# Recognition of a helical zinc-finger surface by an antibody Fv

The target is a putative zinc-finger domain-containing protein from Mycobacteriales.

Target sequence: MDCQDLVELVTAYLEDDMDPDARARFETHLGECSGCATYLEQIEQTVHTLGALPPEELDPALRDRLLDAFREWR

Starting antibody, heavy and light variable domains: VH: QVQLQESGPGLVAPSQSLSITCTVSGFPMRYYFINWVRQPPGKGLEWLGMIIGERVTYYNSALKSRLSISKDNSKSQVFLKMNSLHTDDTARYYCARTGNNALDYWGQGTTLTVSS VL: DIVLTQSPASLSASVGETVTITCRASGNIDNNLAWYQQKQGKSPQLLVYYADNLEDGVPSRFSGSGSGTQYSLKINSLQPDDFGSYYCQHYGGNSVTFGGGTKLEIK

Modelled complex:
């Protein structure tokens, strides 16, 4: 698994939607590459930040576009 | 400001169990292996095991029957438990984070003495 | 399981000298090797990862090299602050292994 493979699987990992072997390969790569681990923490922080904004602070259309940009936002 | 800090009982009698806590800050530990390493006085480093994700664990095969590593991601804590202590288990116990297949950040360690 | 053998077990050198510490693996480890410095009474500190990558903040007089089963840590222009113990480490996917250590003493 390389860094690009990991990026494509981030949503599946965060949603616990991976079989055990795929999860093990993903987690092995997190140990191999500190940049990928940092990437995940940055994605998680971004998701939490967007979800914490009150609806009235963002234009609804803009909020929907931002949430769509992060694909599979929870 | 990545930080790791160990806390434990200090002194334990033989045949009892050890419980040591690693508290981390400055990073979300779910995405990092957290390792336990010990060092007997005047001796080298011995890896004990590691944990990542929700609860995926790996152990030193020579010690696996006596070890249990667990974590609470919401409290940023990792726990080491070791049963059936011997005086040979006297050591400084460290927790450390994996980055690039190395241990890039270490706690200060906590000393365990196993003595009657 | 991979066994790491460090040599020498101890070494004395003077300030300004260049020293080399070696780590031999019992099988090919494909540069999955790190080096640590441990000063008396302190936690280990990472110097080198993946055989030859210098960790941020480590002085450039430290360098790692090697491949396959043979690896070395080189310290150029030895400083008083460099004495202590040095360990190599291998990551085997599901396990971590340390070498026996090398104690560096300054004459």
């Amino acid at each position: 698994m390389d860094c690009q493979d990991l990026v494509e699987l981030v949503t599946a990992y965060l949603e616990d939607d991976m079989d055990p072997d795929a999860r093990a390969r993903f987690e092995t790569h997190l140990g191999e590459c500190s940049g990928c681990a940092t990437y995940l923490e940055q994605i998680e922080q971004t998701v939490h930040t967007l979800g914490a904004l009150p609806p009235e602070e963002l234009d609804p259309a803009l909020r929907d576009r931002l949430l769509d940009a992060f694909r599979e936002w929870r | 400001q990545v930080q790791l800090q160990e806390s434990g009982p200090g002194l334990v009698a033989p045949s009892q169990s050890l419980s040591i806590t690693c508290t981390v800050s400055g990073f979300p530990m779910r995405y990092y292996f957290i390792n336990w390493v010990r060092q007997p006085p005047g001796k080298g480093l011995e890896w004990l095991g590691m944990i990542i994700g929700e609860r995926v664990t790996y152990y030193n095969s020579a010690l696996k029957s006596r070890l249990s590593i667990s974590k609470d991601n919401s409290k940023s804590q990792v726990f080491l438990k070791m049963n059936s202590l011997h005086t040979d288990d006297t050591a400084r116990y460290y927790c450390a984070r994996t980055g690039n297949n190395a241990l890039d950040y270490w706690g200060q360690g906590t000393t365990l003495t196993v003595s009657s | 399981d991979i066994v790491l053998t460090q040599s020498p077990a101890s070494l004395s050198a003077s300030v300004g000298e260049t020293v080399t510490i070696t780590c031999r693996a019992s099988g090919n480890i494909d540069n999955n090797l790190a080096w640590y410095q441990q000063k008396q009474g302190k936690s280990p500190q990472l110097l080198v990862y993946y055989a030859d990558n210098l960790e941020d903040g480590v002085p450039s007089r430290f360098s790692g090299s090697g491949s396959g089963t043979q690896y070395s840590l080189k310290i150029n222009s030895l400083q008083p602050d460099d004495f202590g113990s040095y360990y190599c480490q291998h990551y085997g996917g599901n396990s971590v292994t340390f070498g026996g250590g090398t104690k560096l003493e300054i004459k």

All structures and changes in binding described here were computed by a structure-prediction model, and none was measured in the laboratory. Residues are numbered sequentially along each chain, not by an antibody scheme.

## The edge of CDR-H1

The first mutant carried heavy-chain P28A. P28, in CDR-H1, packed against the target's E41. The complex between the target and the P28A variant was predicted to bind more tightly than the starting antibody, and the mutation was carried forward. A28 still packed on E41 and added a hydrogen bond to it through its own backbone. Proline has no backbone N–H, so restoring one probably helped.

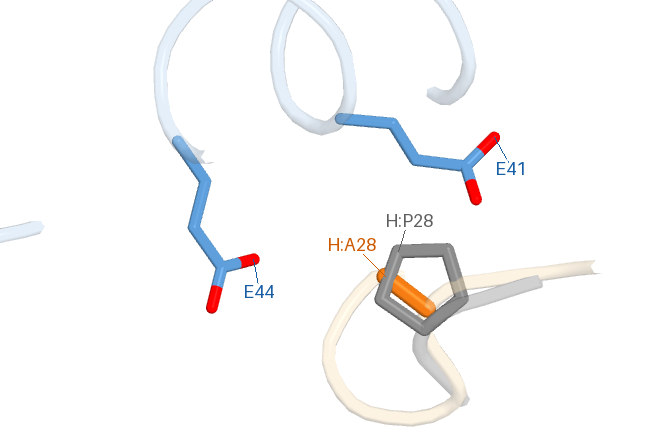
Heavy-chain P28A near the target's E41 and E44, with the old side chain in gray, the new one in orange and target residues in blue. These views use one predicted model apiece and draw its polar contacts as dashes; the text goes by what most predictions agree on, which may be fewer bonds.

## CDR-H2 beside R23 and E27

The next mutation was heavy-chain V56D. V56, in CDR-H2, lay at the margin of the interface, only grazing the target's E27. Calculations indicated that V56D favored complex formation, and it joined the parent sequence. D56 formed a salt bridge with the target's R23 and packed on E27, despite sharing that residue's negative charge. A polar side chain presumably suited this charged patch better than valine.

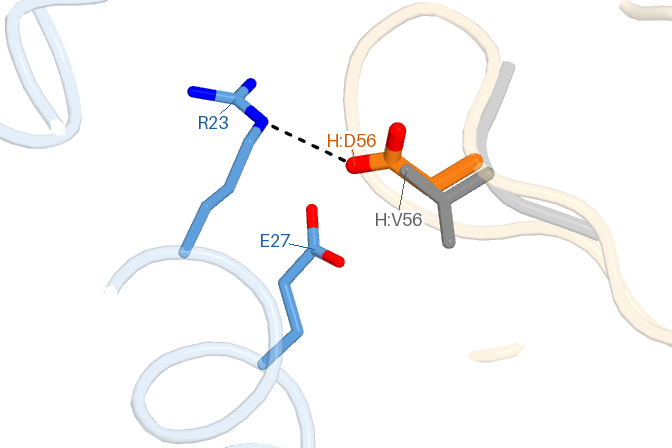
Heavy-chain V56D beside the target's R23 and E27.

## Across the three heavy-chain loops

Three heavy-chain mutations were then combined: F27Y, G53V and N100Y. F27 and G53 made only marginal contacts, with the target's E41 and with Y13 and E27 respectively. N100, in CDR-H3, paired backbone to backbone with G31, while its side chain hydrogen-bonded to S34 and its backbone. The triple mutant was scored as strongly detrimental in the model, and the parent sequence stood. Its predicted placement was too uncertain for new contacts to be read. Exchanging a compact amide for a bulky ring at position 100 may have contributed, but the three effects cannot be separated.

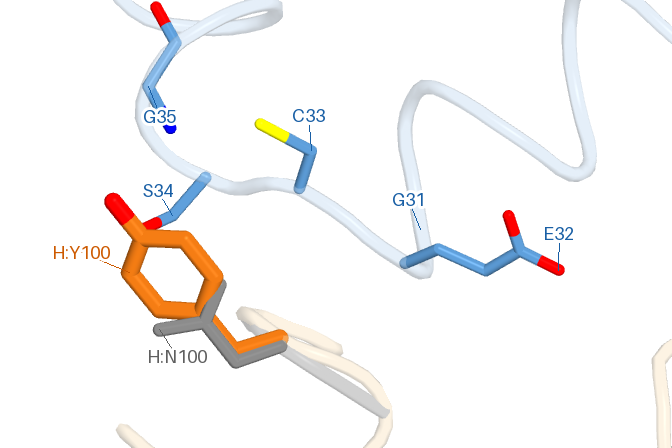
Heavy-chain N100Y, laid onto the parent pose, near the target's G31, E32 and S34.

Another triple mutant joined heavy-chain Y31E, F33W and G53D. Y31 packed on the target's L14, A37, L40, E41 and E44 and hydrogen-bonded to E44; F33 packed on E27 and G31; G53 lay near Y13 and E27. The likely effect of the combination was that binding became much weaker, and it was not kept. No dependable pose emerged. New negative charge facing the target's acidic residues is a plausible cause, though no single mutation can be blamed.

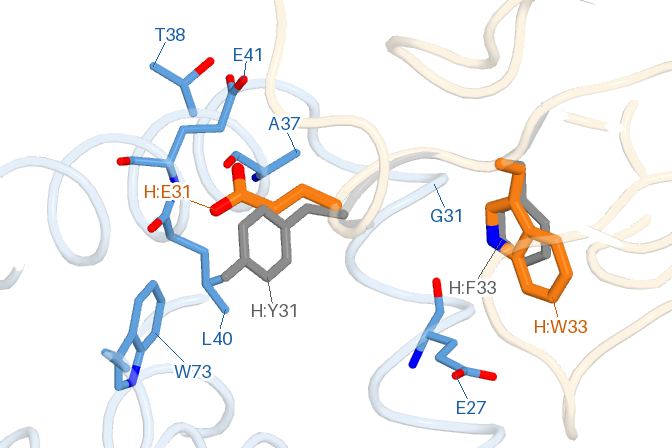
Heavy-chain Y31E and F33W, laid onto the parent pose, near the target's E27, G31, E41 and E44.

## The paired tyrosines of CDR-H1

Heavy-chain Y32S was examined alone. Y32 packed on the target's A37 and E41 and hydrogen-bonded to E41. As far as predicted binding went, Y32S was severely detrimental, and the parent sequence was retained. The mutant could not be placed reliably. Serine keeps a hydroxyl but has no ring, so the loss of packing surface probably mattered.

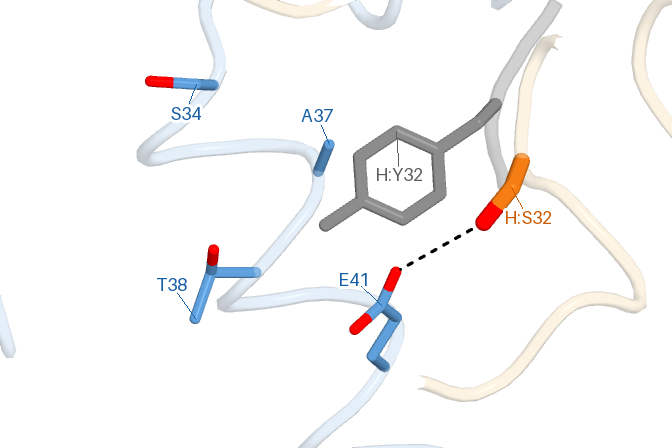
Heavy-chain Y32S near the target's A37, T38 and E41.

The same tyrosine was next replaced by leucine, Y32L, putting the same packing and hydrogen bond at stake. The mutation was evaluated computationally for its effect on binding, and the call was strongly unfavorable; the parent sequence did not change. Again the model settled on no trustworthy arrangement. Leucine is greasy but offers neither an aromatic ring nor a hydroxyl, which suggests that hydrophobicity alone was not enough.

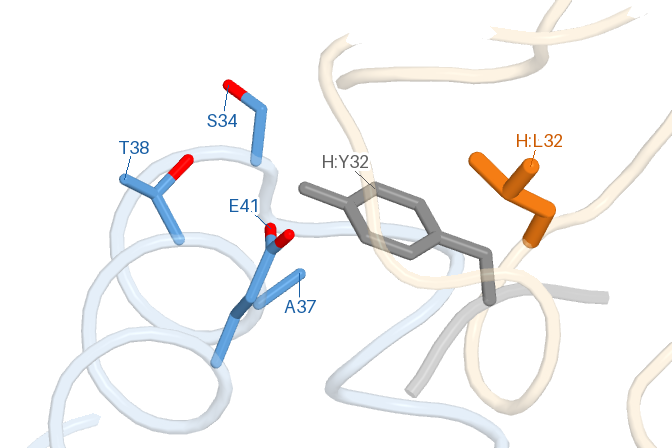
Heavy-chain Y32L near the target's A37, T38 and E41.

At the neighboring position, heavy-chain Y31V was tested alone. Y31 covered the target's L14, A37, L40, E41 and E44 and hydrogen-bonded to E44. The Y31V complex was predicted to bind far less tightly than the parent, which remained in place. V31 packed only on A37 and L40. Heavy-chain R30 gained a salt bridge with E44, evidently without making up the deficit. Valine was probably too small to cover the surface the ring had covered.

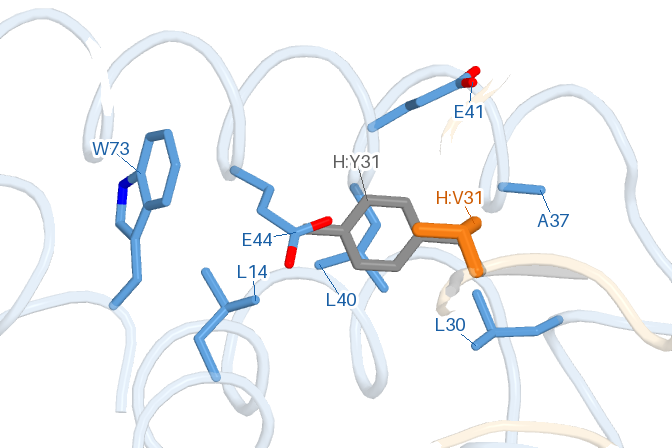
Heavy-chain Y31V near the target's L14, A37, L40 and E44.

## R30 and the tip of CDR-H3

Heavy-chain R30L altered a residue that only brushed the target's Y13 and L14. Calculations indicated that R30L was neutral toward complex formation, and the parent sequence was kept. L30 packed on L14, and heavy-chain Y58 gained a hydrogen bond to E27. The arginine had contributed little in this pose, which may be why its loss cost little.

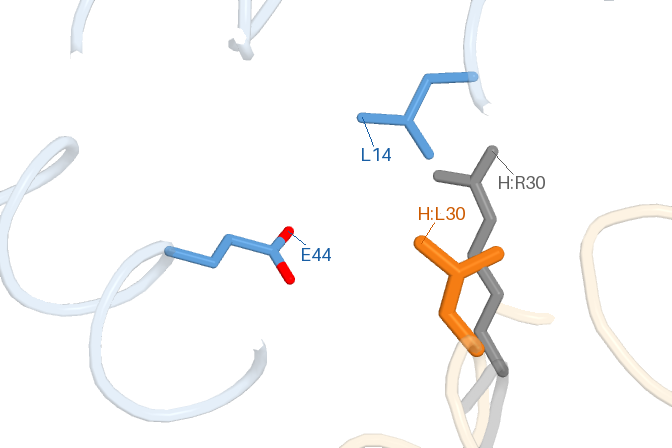
Heavy-chain R30L near the target's L14 and E44.

Heavy-chain N101H followed, in CDR-H3. N101 paired backbone to backbone with the target's G31, while its side chain hydrogen-bonded to the backbone of E32 and packed on that residue. The N101H variant was scored as detrimental in the model, and it was set aside. H101 kept the backbone pairing and packed on G31 and E32, but the side-chain hydrogen bond was gone. The larger imidazole ring was probably a poorer fit in this close contact.

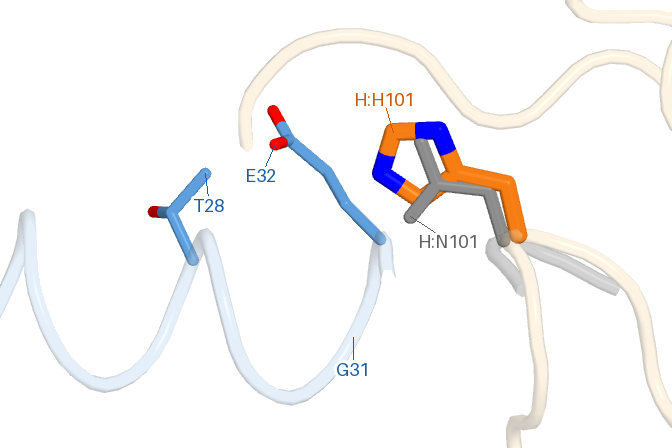
Heavy-chain N101H near the target's T28, G31 and E32.

## The center of the heavy-chain face

A further mutant combined heavy-chain F27Q, F33K and G53N. F33 packed on the target's E27 and G31, whereas F27 and G53 sat at the fringes, by E41 and by Y13 and E27. The likely effect was much weaker predicted binding, so the parent sequence carried on. The new contacts could not be assigned with confidence. Replacing the ring of F33 with a flexible, charged chain may have removed useful packing, but the mutations were not tested apart.

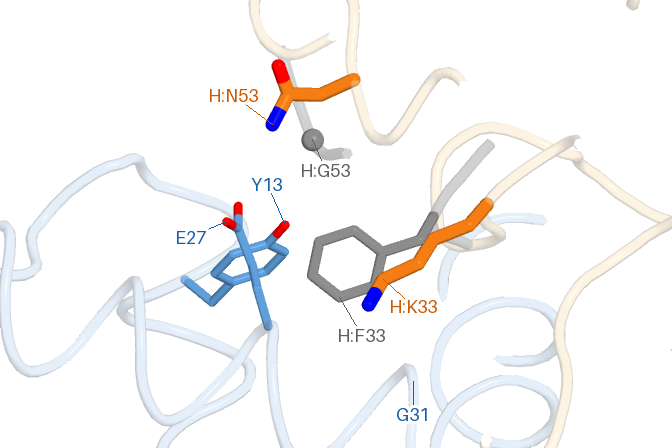
Heavy-chain F33K and G53N near the target's Y13, E27 and G31.

The next mutant brought heavy-chain Y31V and Y32F together with light-chain Y50W. The heavy-chain tyrosines held the target's A37, L40, E41 and E44 between them, and the side chain of light-chain Y50 hydrogen-bonded to the backbone of E32. As far as predicted binding was concerned, the combination was strongly detrimental and was dropped. F32 still packed on A37 and E41 but lost the hydrogen bond to E41; W50 kept its bond and also packed on E32. V31 lost its contacts with L14 and E44. Y31V alone had already been severely unfavorable, so it may account for much of the loss; the other two mutations remain unresolved.

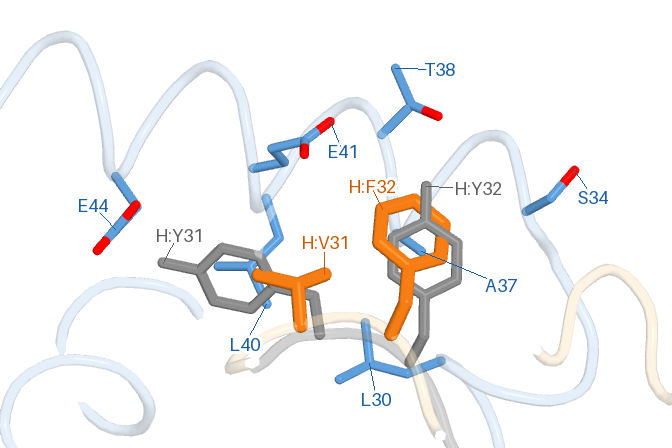
Heavy-chain Y31V and Y32F near the target's A37, L40, E41 and E44.

## CDR-H2 and its neighbors

Heavy-chain D56S revisited the residue that bridged to the target's R23 and packed on E27. The mutation was evaluated by computation for its effect on binding, and the call was neutral; D56 stayed. S56 lost the salt bridge but hydrogen-bonded to E27. A small polar side chain, charged or not, seemed to suffice here.

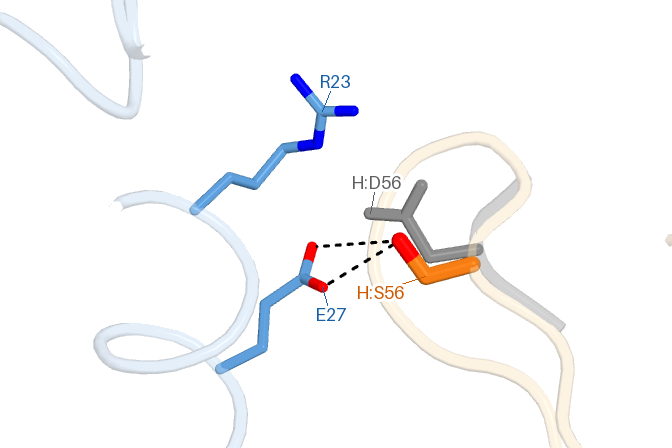
Heavy-chain D56S beside the target's R23 and E27.

Heavy-chain R30L, Y31T and N101F were then combined. R30 contributed little, Y31 covered the L14–L40 surface and reached E44, and N101 contacted G31 and E32. This complex was predicted to bind far less tightly than the parent, which was retained. Its pose was too poorly defined to interpret. R30L had been neutral alone, so suspicion falls on the other two; threonine, like valine, lacks the ring of Y31.

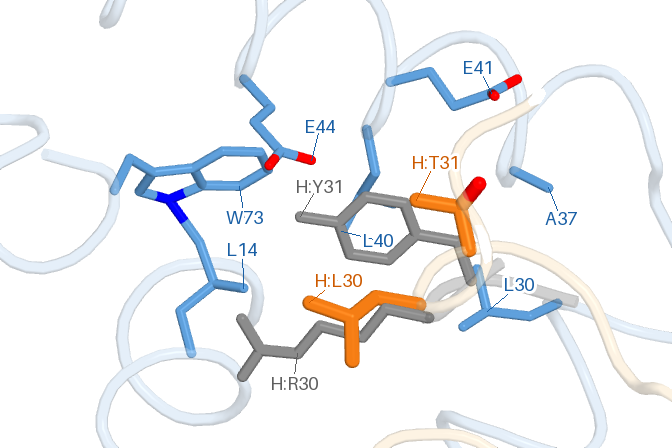
Heavy-chain Y31T and R30L, laid onto the parent pose, near the target's L14, A37, L40 and E44.

Heavy-chain A28K, D56Y and N100T formed another triple mutant. A28 hydrogen-bonded to the target's E41 through its backbone, D56 bridged to R23, and N100 bonded to G31 and S34. Calculations indicated that the combination strongly disfavored complex formation, and none of it was adopted. No clear interface was predicted. Threonine lacks the amide of N100, a possible contributor, but the cause cannot be isolated.

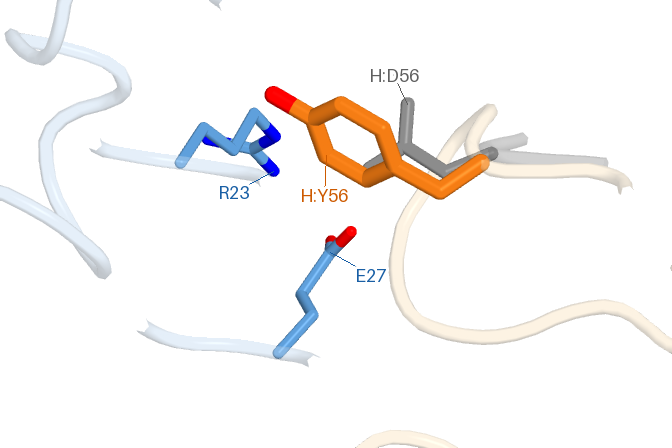
Heavy-chain D56Y, laid onto the parent pose, beside the target's R23 and E27.

Heavy-chain I52F enlarged a CDR-H2 residue that packed on the target's E27 and L30. The variant was scored as severely detrimental in the model, leaving the parent sequence as it was. F52 touched the same two residues, yet heavy-chain F33 and D56 both lost their packing on E27. The larger ring probably crowded its neighbors.

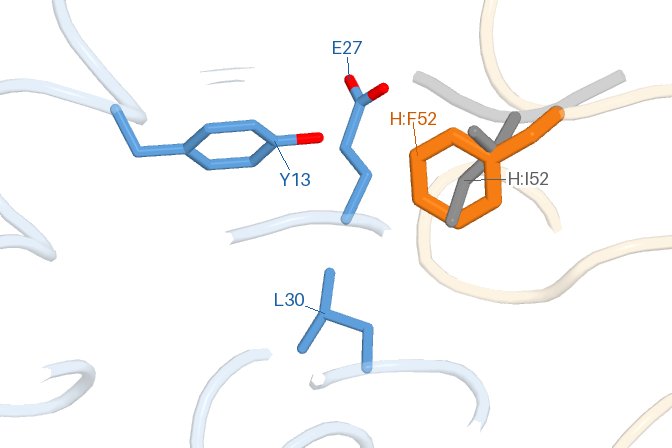
Heavy-chain I52F near the target's Y13, E27 and L30.

## CDR-H1 and CDR-H3 together

Heavy-chain A28N, Y31F and N101S were introduced together. A28 and Y31 bonded to the target's E41 and E44 respectively, and N101 bonded to G31 and E32. The likely effect was stronger predicted binding, and all three mutations entered the parent sequence. N28 kept its backbone bond to E41 and added a hydrogen bond to E44. F31 lost the tyrosine's bond to E44 but kept its packing and reached Y13. S101 retained only the backbone pairing with G31. Elsewhere, heavy-chain R30 bonded to the backbone of L14 and bridged to E44, and light-chain Y91 packed on G31. Keeping an aromatic ring at position 31 fits the gain, though credit cannot be divided.

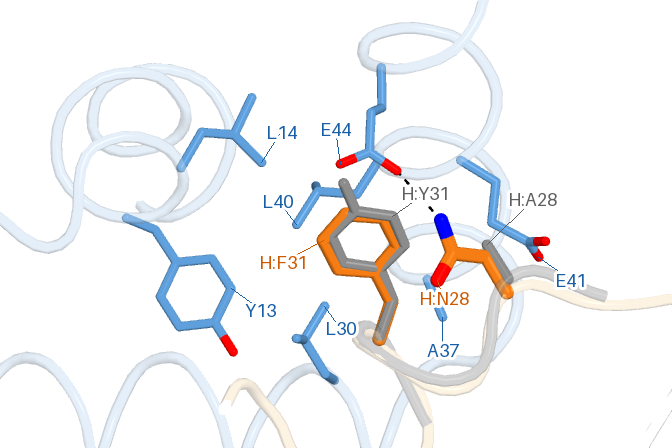
Heavy-chain Y31F and A28N near the target's Y13, L14, L40, E41 and E44.

Heavy-chain F31Y and S101R were next joined with light-chain G93Y. F31 packed broadly on the target's helices, S101 paired with G31, and G93 lay near T28. As far as predicted binding went, the combination was strongly detrimental, and it was rejected. Y31 regained its hydrogen bond to E44, and R101 formed a salt bridge with E32, while Y93 still only skirted T28. However, R30 lost its contacts with L14, and Y91 no longer packed on G31. The new polar bonds evidently did not compensate, but the responsible mutation is unknown.

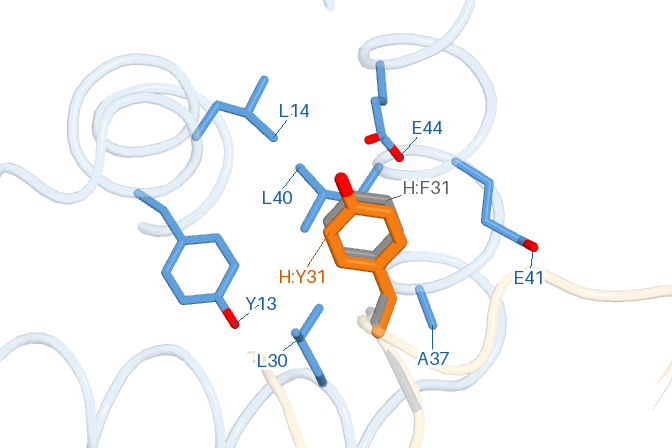
Heavy-chain F31Y near the target's Y13, L14, L40, E41 and E44.

## The assembled interface

The best sequence overall was the parent of that last mutant. It differed from the starting antibody by heavy-chain P28N, Y31F, V56D and N101S, and was predicted to bind far better.

Final antibody, heavy and light variable domains: VH: QVQLQESGPGLVAPSQSLSITCTVSGFNMRFYFINWVRQPPGKGLEWLGMIIGERDTYYNSALKSRLSISKDNSKSQVFLKMNSLHTDDTARYYCARTGNSALDYWGQGTTLTVSS VL: DIVLTQSPASLSASVGETVTITCRASGNIDNNLAWYQQKQGKSPQLLVYYADNLEDGVPSRFSGSGSGTQYSLKINSLQPDDFGSYYCQHYGGNSVTFGGGTKLEIK

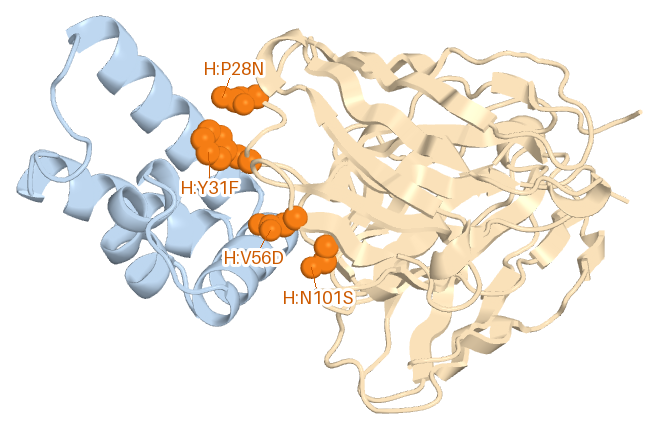
The whole final complex, with the target in pale blue, the antibody in pale orange and the side chains changed from the start as orange spheres.

## What this target wants from a binder

The predictions favor an aromatic CDR-H1 against the target's helices. Heavy-chain position 31 needs a broad ring over L14, A37 and L40: valine failed alone, while phenylalanine arrived in a successful combination. Position 32 favors tyrosine over serine or leucine; phenylalanine was never tested there alone. F33 is best kept, although its replacements were tried only in combinations.

Around this core, position 28 favors a residue that can offer a backbone hydrogen bond to E41. Alanine improved on proline, and asparagine was accepted alongside other changes. Position 56 favors a small polar side chain near R23 and E27, with aspartate and serine about equal. Position 52 favors isoleucine over the larger phenylalanine.

In CDR-H3, N100 is best left alone, though both of its replacements came in combinations. Position 101 seems to favor a small residue that preserves the backbone pairing with G31; histidine was unfavorable there.

The main things to avoid are shrinking the CDR-H1 rings, adding bulk at positions 52 or 101, and expecting a new salt bridge to repay lost packing.